# Tuning a minibinder against the surface loops of NrdI

The binder covered a patch of the NrdI protein made mostly of loops. One loop formed a small polar pocket where it ran into a helix, its neighbours offered exposed backbone and aromatic side chains, and an arginine-bearing stretch lined one edge.

Target sequence: MKPIRILFISIEGNTRNFITHLTQFAEKQHSEDSEKPLIEATEISEQSDFEKETKDYFCFVPTYLDGGNGIDTGVKELMTNVMGEYIAYSTNRNHLIGVVGSGNKNFNEQYCLTAKRYASDYEAPFLADYELRGVPRDEPRVYNALLERLTEVVAEEA

Starting minibinder, 71 residues: SYEERRERRKEELLRLLREMSPEEQRIFHGGDNVSYSPNMEEEMYKKIDQMSIEDLEDMIVVAEEIRRENQ

The two are predicted to dock like this:
């Protein structure tokens, strides 16, 4: 099976760390069953060149909020604008097959807001979420969500 | 008993958090998701008080990793 391709953005490293763990989990899965795909992940940052994506990919995007009281002040998404611009570049949105988000549940309706907005704007499913840096139990759950979606997409193309 | 095991895990996690530097605490509580929130530390302690053993063990793994990365 083709590798799971992930584009992600990380601000303080927590998303990058989760991707590292997820990649290691995929390696273990693949070693036990060659039908389980590996992960190929690319970090998108302000320093990235914008390139045309020609293969299907998943997007991991944290919701990074400027604090406030979490009650009545509108929070602002910060520091992830470049990921949205990358997805919108050229034909890149046509290859986005799913979005995974992280957030802080203390922000209620704004939990995973960026990922939910991407899913809506780019018409790709919001597949999974995890809190903050993630925990070990999130790894198999997220991996399986990606694999299930990839299998679905492959079947649709056949 | 279950409650005794849970309390031991909770105390271990709280010990790890008390030993964290300010930078480690920012990574643990906010990381890629919050630049600032006056309540986020207090809200985490409320959550920890109610966590299952499995949740606490997961959080201990995370806390230990952050400590190792930032020594």
């Amino acid at each position: 099976m083709k590798p799971i391709r992930i584009l992600f953005i990380s601000i303080e490293g927590n998303t990058r760390n989760f991707i590292t763990h997820l990649t290691q989990f995929a390696e273990k899965q693949h070693s036990e069953d060659s039908e389980k795909p590996l992960i190929e992940a690319t970090e998108i940052s302000e320093q990235s060149d914008f390139e045309k994506e020609t293969k299907d990919y998943f997007c991991f995007v944290p919701t990074y909020l400027d604090g406030g009281n979490g009650i009545d002040t509108g929070v602002k998404e910060l520091m992830t604008n470049v990921m949205g611009e990358y997805i919108a570049y050229s034909t890149n949105r046509n290859h986005l097959i799913g979005v995974v988000g992280s957030g802080n549940k203390n922000f209620n309706e704004q939990y995973c807001l960026t990922a939910k907005r991407y899913a809506s704007d780019y018409e790709a499913p919001f597949l999974a979420d995890y809190e903050l840096r993630g925990v070990p139990r999130d790894e198999p759950r997220v991996y399986n969500a990606l694999l299930e979606r990839l299998t679905e997409v492959v079947a649709e193309e056949a | 008993s279950y409650e005794e095991r849970r309390e031991r895990r909770k105390e271990e996690l709280l010990r790890l958090l008390r030993e964290m530097s300010p930078e480690e605490q920012r990574i643990f509580h906010g990381g890629d998701n919050v630049s600032y929130s006056p309540n986020m530390e207090e809200e985490m302690y409320k959550k920890i008080d109610q966590m299952s053993i499995e949740d606490l063990e997961d959080m201990i793994v995370v806390a230990e990793e952050i400590r190792r990365e930032n020594q």

Structures and outcomes alike were computed, with no assay behind any verdict.

At the start, the binder's loop between helices 2 and 3 placed its D32 in the pocket, with its N33, V34 and S35 against the neighbouring loops. Binder helix 3 reached target N106 and E131, while helix 4 presented acidic side chains to target R133 and R137. Each round changed the running best, and substitutions were carried forward only when they improved on it.

## The central loop and its flanking helices

Round 1 logged Y36F, and predicted affinity was about maintained. Binder Y36 had only grazed target L65, G67 and G68, and phenylalanine made no consistent contact. The tyrosine hydroxyl seemed to contribute little at this fringe position, and the starting design remained the running best.

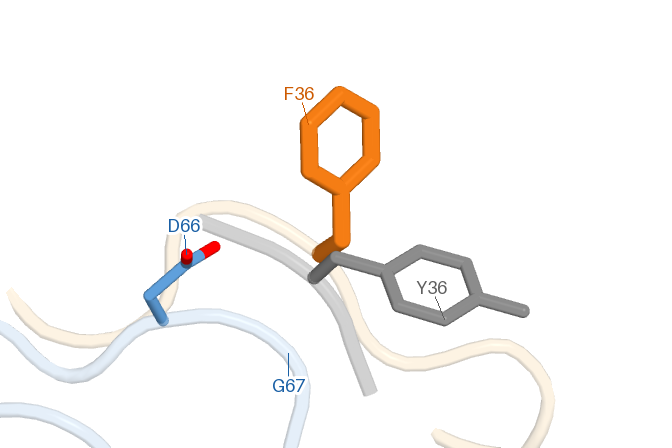
Y36F near target D66 and G67, with the old side chain gray, the new one orange and target residues blue. Dashes in these pictures mark polar contacts in a single prediction; the text follows the consensus of the predictions, so the two can differ.

In round 2, D32Q was predicted to be detrimental to binding. Binder D32 had hydrogen-bonded to target S10 and T15 and to the backbone from I11 through T15. Backbone NH groups at the start of a helix commonly cradle an anion, so a short carboxylate probably suited this site. The longer, neutral glutamine lay against target F107 instead, and binder N33 lost its bonds to the backbone of target T63, L65 and S102. New contacts elsewhere, including binder M40 against target F107, did not compensate.

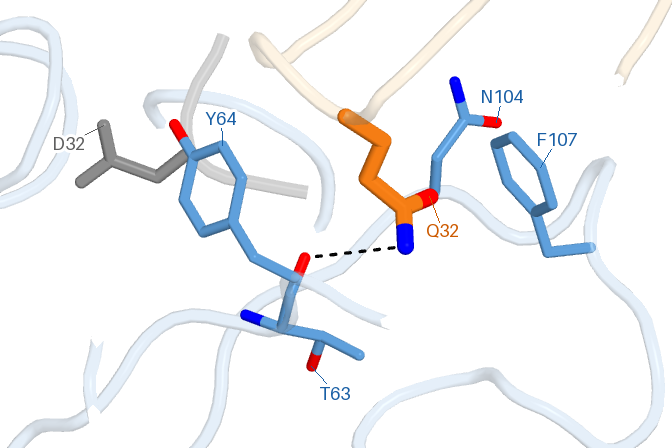
D32Q with target T63, Y64, N104 and F107, the old binder laid onto the new pose.

Computationally, the binder carrying D32Y/N33W in round 3 bound far less favorably than the running best. It could not be placed reliably on the target. Binder N33 had hydrogen-bonded to target S102 and the backbone of T63, L65 and S102, while resting against G103 and L132. Two bulky aromatics plausibly could not fit where two small polar residues had been, though their separate effects were unknown.

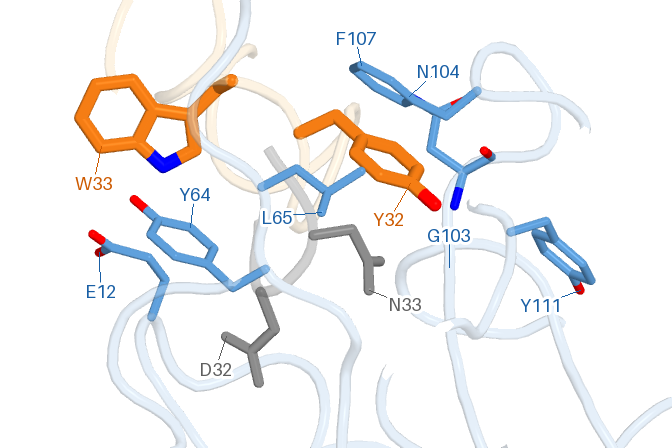
D32Y/N33W laid onto the earlier design's pose, with target E12, Y64, L65, G103, N104, F107 and Y111.

Round 4's variant, R26N/M59Q, had higher predicted affinity and became the running best. In binder helix 2, R26 had made no lasting contact, and N26 merely brushed target E12. In helix 4, both M59 and Q59 skimmed target V135. Binder I27 gained packing against target R133, which suggested a small adjustment of helix 2, but the contacts did not clearly explain the gain or assign it to either substitution.

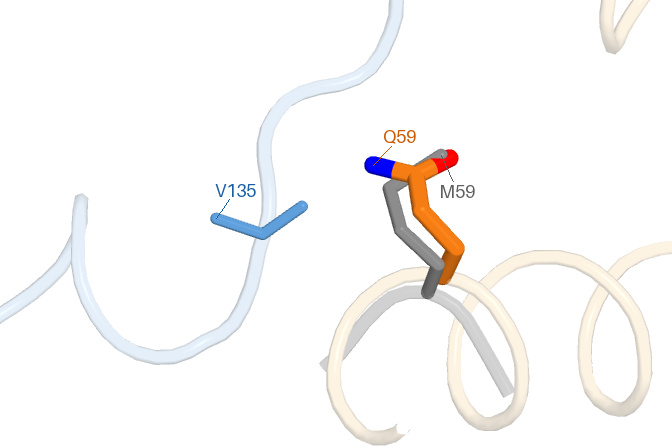
M59Q beside target V135.

With S35T/V62W in round 5, predicted binding suffered badly, and no dependable pose emerged. Binder S35, in the loop, had hydrogen-bonded to the backbone of target L65 and G67, while V62 in helix 4 had nestled against target R133 and V135. Tryptophan may have been too large for that space, or the branched threonine may have distorted the loop. Neither was kept.

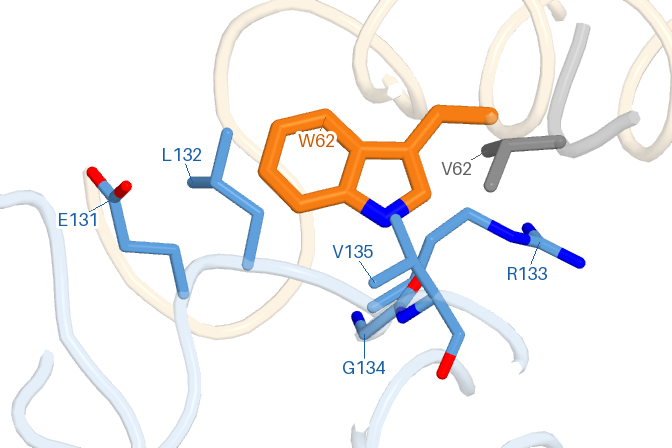
V62W beside the target stretch from E131 to V135.

The I27T variant of round 6 was predicted to bind about as strongly as the running best, so isoleucine stayed. Both residues, in binder helix 2, hydrogen-bonded through their backbone to target N14 and leaned on target R133. A backbone bond needs no particular side chain, and threonine's similar branching probably preserved the packing.

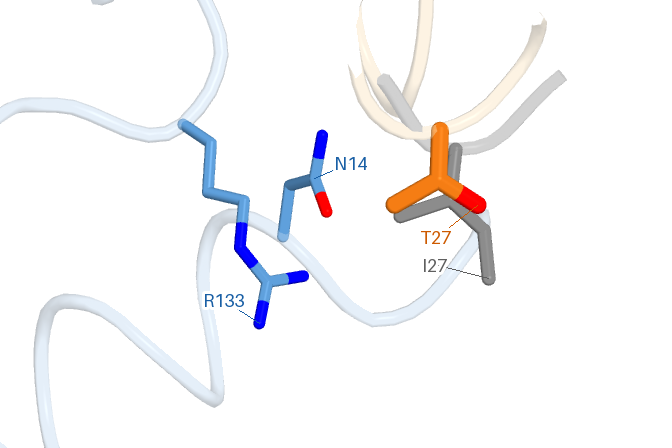
I27T with target N14 and R133.

## The pocket and the charged edge

Round 7 logged D32E/E65D, and predicted affinity worsened sharply, leaving the pose uncertain. Binder E65, in helix 4, had hydrogen-bonded to target N17 and H21 and formed a salt bridge with R133. Both substitutions preserved charge, but one lengthened the pocket residue by a methylene and the other shortened the helix residue by as much. Reach therefore seemed to matter at one or both sites.

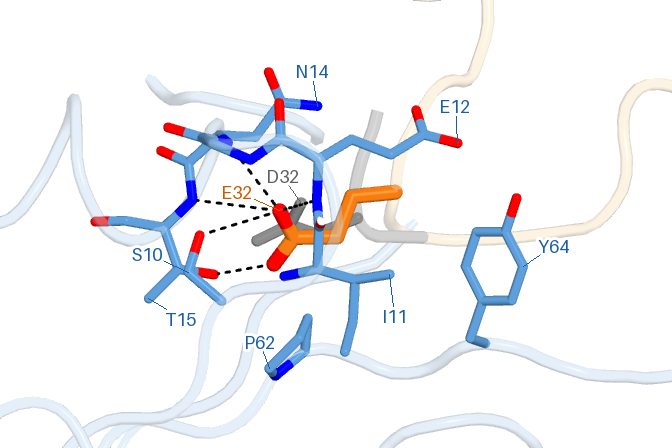
D32E with target S10 through T15, P62 and Y64.

Applied in round 8, K47V/I66L was predicted to weaken binding. Binder K47, in helix 3, had made a hydrogen bond to target N106 and a salt bridge with E131. Valine could make neither and hardly reached N106. In helix 4, leucine only grazed target R133 where I66 had packed, and binder E65 lost its bridge to that arginine. The lost polar contacts probably outweighed new packing of binder V34 and E54 against target N104 and R137, respectively.

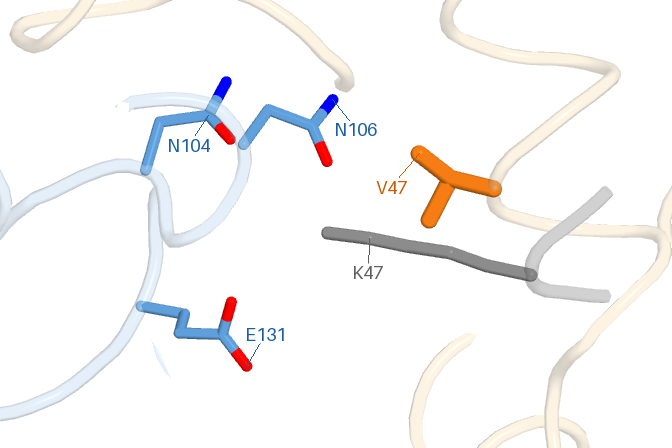
K47V with target N104, N106 and E131.

In the computed comparison, D32E/I66V in round 9 bound much less favorably than the running best. Yet binder E32 retained the pocket hydrogen bonds, and V66 still lay against target R133, so the local contacts did not explain the drop. Farther away, binder I27 left target R133 and binder K47 lost its bridge to target E131. Seating a longer side chain in the pocket may have displaced the rest of the binder, although I66V could also have contributed.

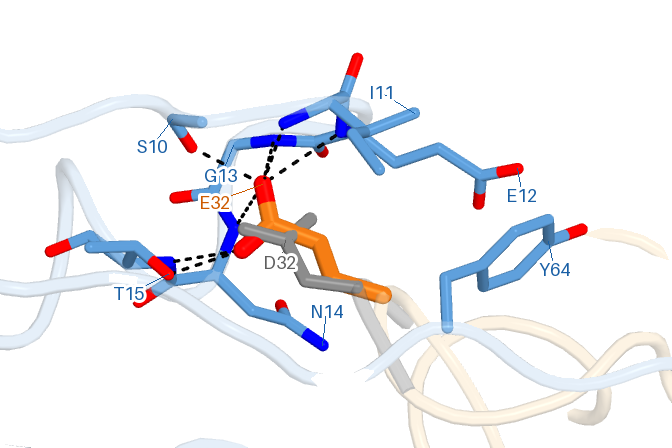
D32E with target S10 through T15 and Y64.

## Around target F107 and N106

For V34S in round 10, predicted affinity was higher, and the substitution joined R26N/M59Q in the running best. Serine rested against target F107 just as valine had, and binder D32 even lost its bond to the backbone of target N14. No new contact accounted for the gain. A smaller, polar, unbranched residue may simply have let the binder loop settle more easily.

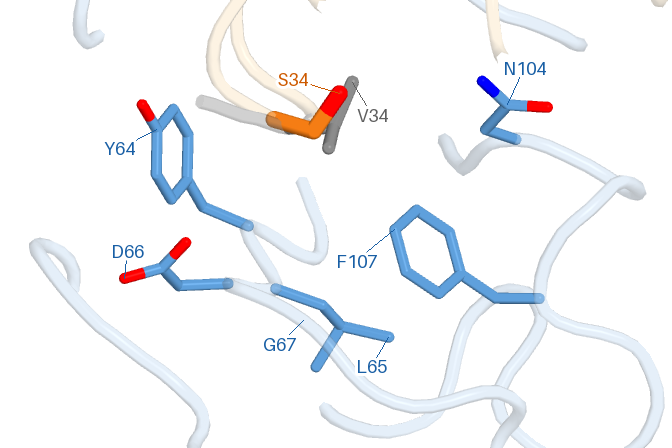
V34S with target Y64 through G67, N104 and F107.

As for S34M in round 11, modelled binding suffered and serine stayed. Methionine also lay against target F107, so touching that ring did not distinguish the variants. Since serine had now outperformed two larger hydrophobic residues, small size or polarity appeared more useful here than extra nonpolar surface.

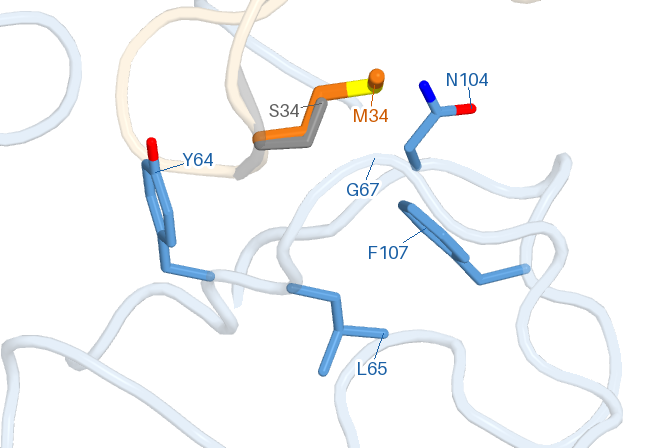
S34M with target Y64, L65, G67, N104 and F107.

The M40I/K47R variant of round 12 probably bound more strongly, going by the prediction, and both helix 3 substitutions were carried forward. Isoleucine took over methionine's packing against target F107, and arginine preserved the salt bridge with target E131. Isoleucine has less flexibility to lose on binding, and arginine can meet a carboxylate with paired hydrogen bonds. Either could have helped, but neither was tested alone.

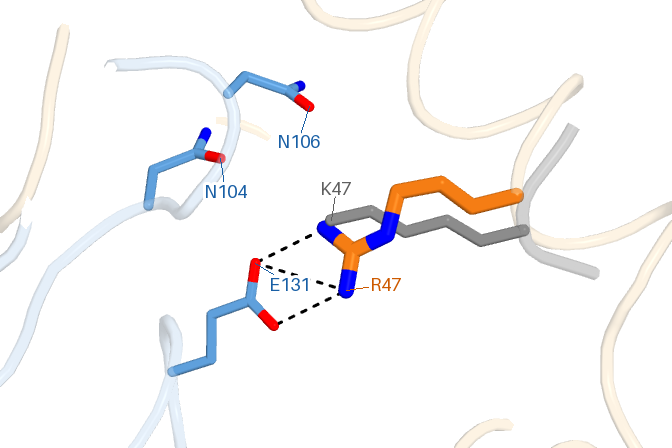
K47R with target N104, N106 and E131.

Round 13 logged E43R, and predicted affinity fell steeply. Binder E43, in helix 3, had rested against target N106. Arginine kept that contact and added a bond to the same residue's backbone, while binder I40 and R47 also engaged it. Across the interface, however, binder D32 lost its hold on target S10 and binder I27 lost its bond to target N14. The charge reversal may have shifted the binder toward target N106 at the pocket's expense.

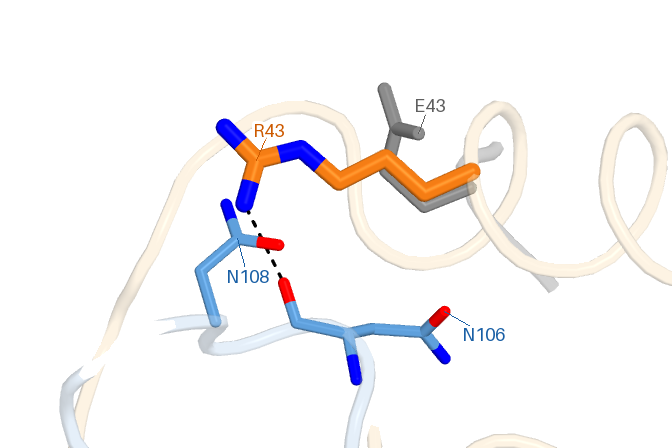
E43R with target N106 and N108.

## Helices 2 and 4 along the arginine stretch

In round 14, D32A/D58S was predicted to be highly detrimental, and the variant had no trustworthy placement. Alanine removed the carboxylate that had occupied the pocket. Binder D58, in helix 4, had packed against target V135 and P136 and paired with R137, a salt bridge that serine cannot form. Either loss could have driven the result.

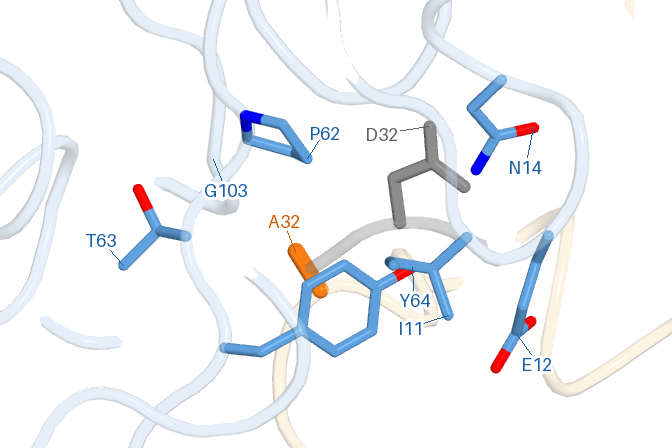
D32A with target I11, E12, N14, P62, T63, Y64 and G103.

Computationally, G30F/E69D in round 15 compared very unfavorably with the running best, and its bound position was also unresolved. Binder G30, in helix 2, had sat just within reach of target L132, where a phenyl ring might not have had room. Binder E69, in helix 4, had bridged to target R133, which the shorter aspartate might have struggled to reach. The paired change could not separate these explanations.

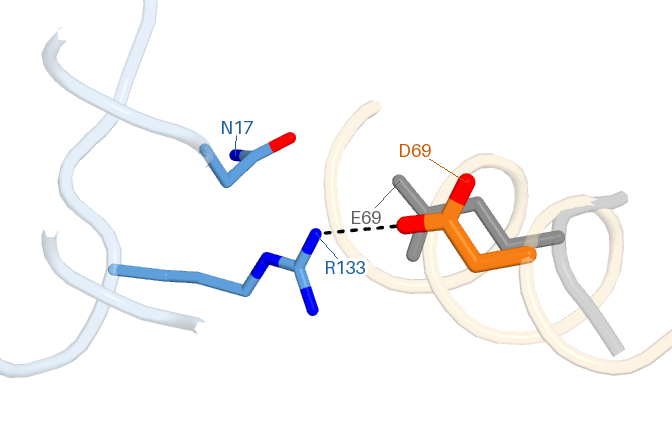
E69D with target N17 and R133.

Round 16's variant, H29F, showed predicted affinity similar to the running best and was not adopted. Histidine and phenylalanine both made only glancing contact with target N104 and L132. This helix 2 position apparently sat too far out for the ring's polarity to matter much.

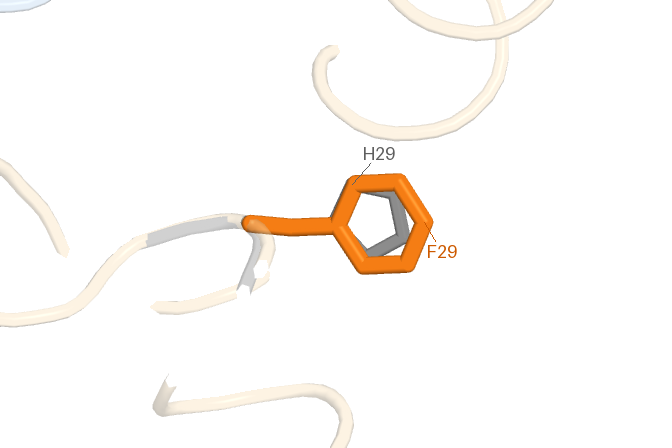
H29F, with no target residue close enough to be drawn.

## The binder loop beside target Y64

With N33L in round 17, predicted binding suffered greatly. Leucine is close to asparagine in size but lacks its amide. It lay against target Y64 and L132, and the hydrogen bonds to target T63, L65 and S102 were gone. Binder D32 also lost target S10 and came near the like-charged target E12, while binder I27 lost its bond to target N14. This single substitution suggested that N33 both gripped the target and positioned its neighbour in the pocket.

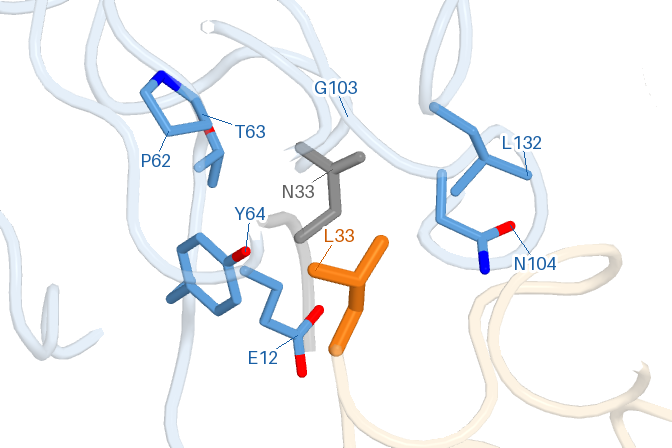
N33L with target E12, P62, T63, Y64, G103, N104 and L132.

The H29F/D32N variant of round 18 was expected to bind far less strongly. Binder N32 traded the pocket network for contact with target E12. Binder N33 lost target S102 and moved against N104 and F107, while the backbone of binder F29 and G30 bonded to target N104. Because H29F alone had been about neutral on the same running best, D32N was the likely cause. Asparagine nearly matches aspartate in shape, which pointed to a need for the negative charge.

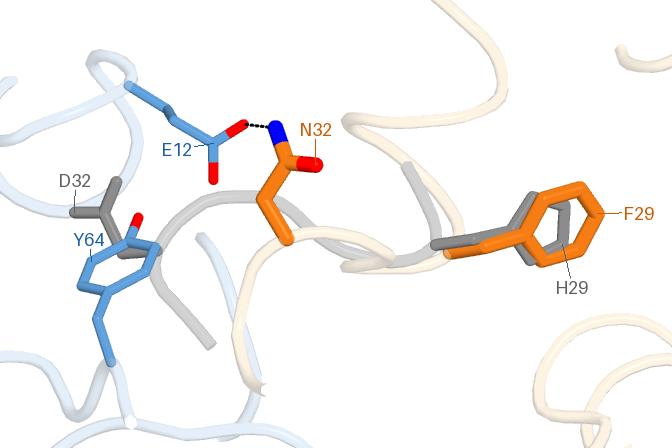
H29F/D32N with target E12 and Y64, the old binder laid onto the new pose.

Round 19 logged S34F/E43Q, and predicted affinity worsened. Binder F34 only skimmed target Y64, L65 and F107, and binder I40 lost its packing against F107. Binder Q43 stayed against target N106 and added a hydrogen bond, and binder D32 regained its bond to the backbone of target N14, but these did not compensate. The result fitted a preference for a small residue at binder position 34, although removing the charge at 43 may also have cost something.

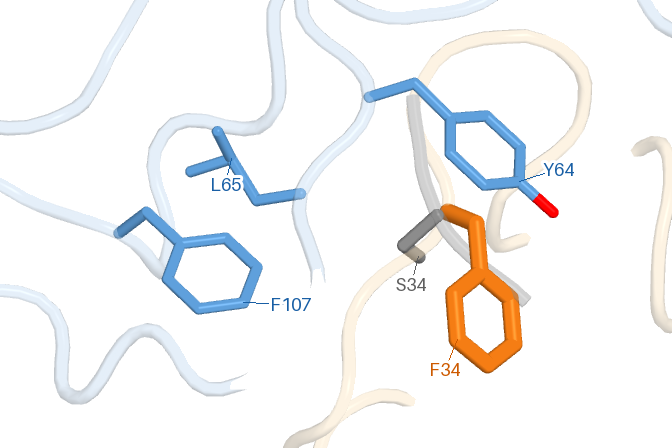
S34F with target Y64, L65 and F107.

## The whole interface

The overall best design came from round 12 and carried R26N/V34S/M40I/K47R/M59Q. It was predicted to bind far better than the start, with a confidently modelled interface.

Final sequence: SYEERRERRKEELLRLLREMSPEEQNIFHGGDNSSYSPNIEEEMYKRIDQMSIEDLEDQIVVAEEIRRENQ

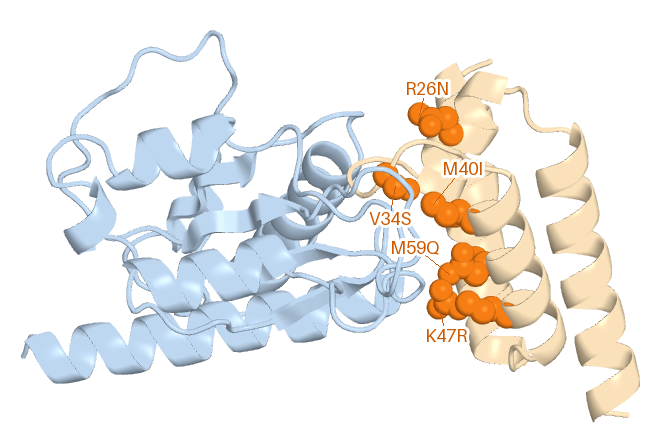
The final complex, with the target pale blue, the binder pale orange and side chains that differ from the start as orange spheres.

Above all, the predictions favored a binder loop with aspartate at 32, seated in the target's S10 to T15 pocket, and asparagine at 33, bonded to target S102 and nearby backbone. Every variant that altered either fared worse. Beside target F107 they favored a small serine at binder position 34. In helix 3 they favored the combination of hydrophobic I40 against target F107 and basic R47 opposite target E131, with glutamate retained at 43. Binder N26 and Q59 helped as a pair, for unclear reasons.

Along helix 4, the favored design kept acidic E54, D55 and D58 facing target R137, and E65 and E69 facing target R133. Between them, binder V61, V62 and I66 supplied compact hydrophobic packing. Support for these positions came from contacts and paired substitutions, so their individual importance remained uncertain.

The predictions tolerated modest changes at binder positions 27, 29 and 36. They argued against bulky side chains at 32 to 34, a positive charge at 43, and the assumption that glutamate or asparagine could stand in for the pocket aspartate.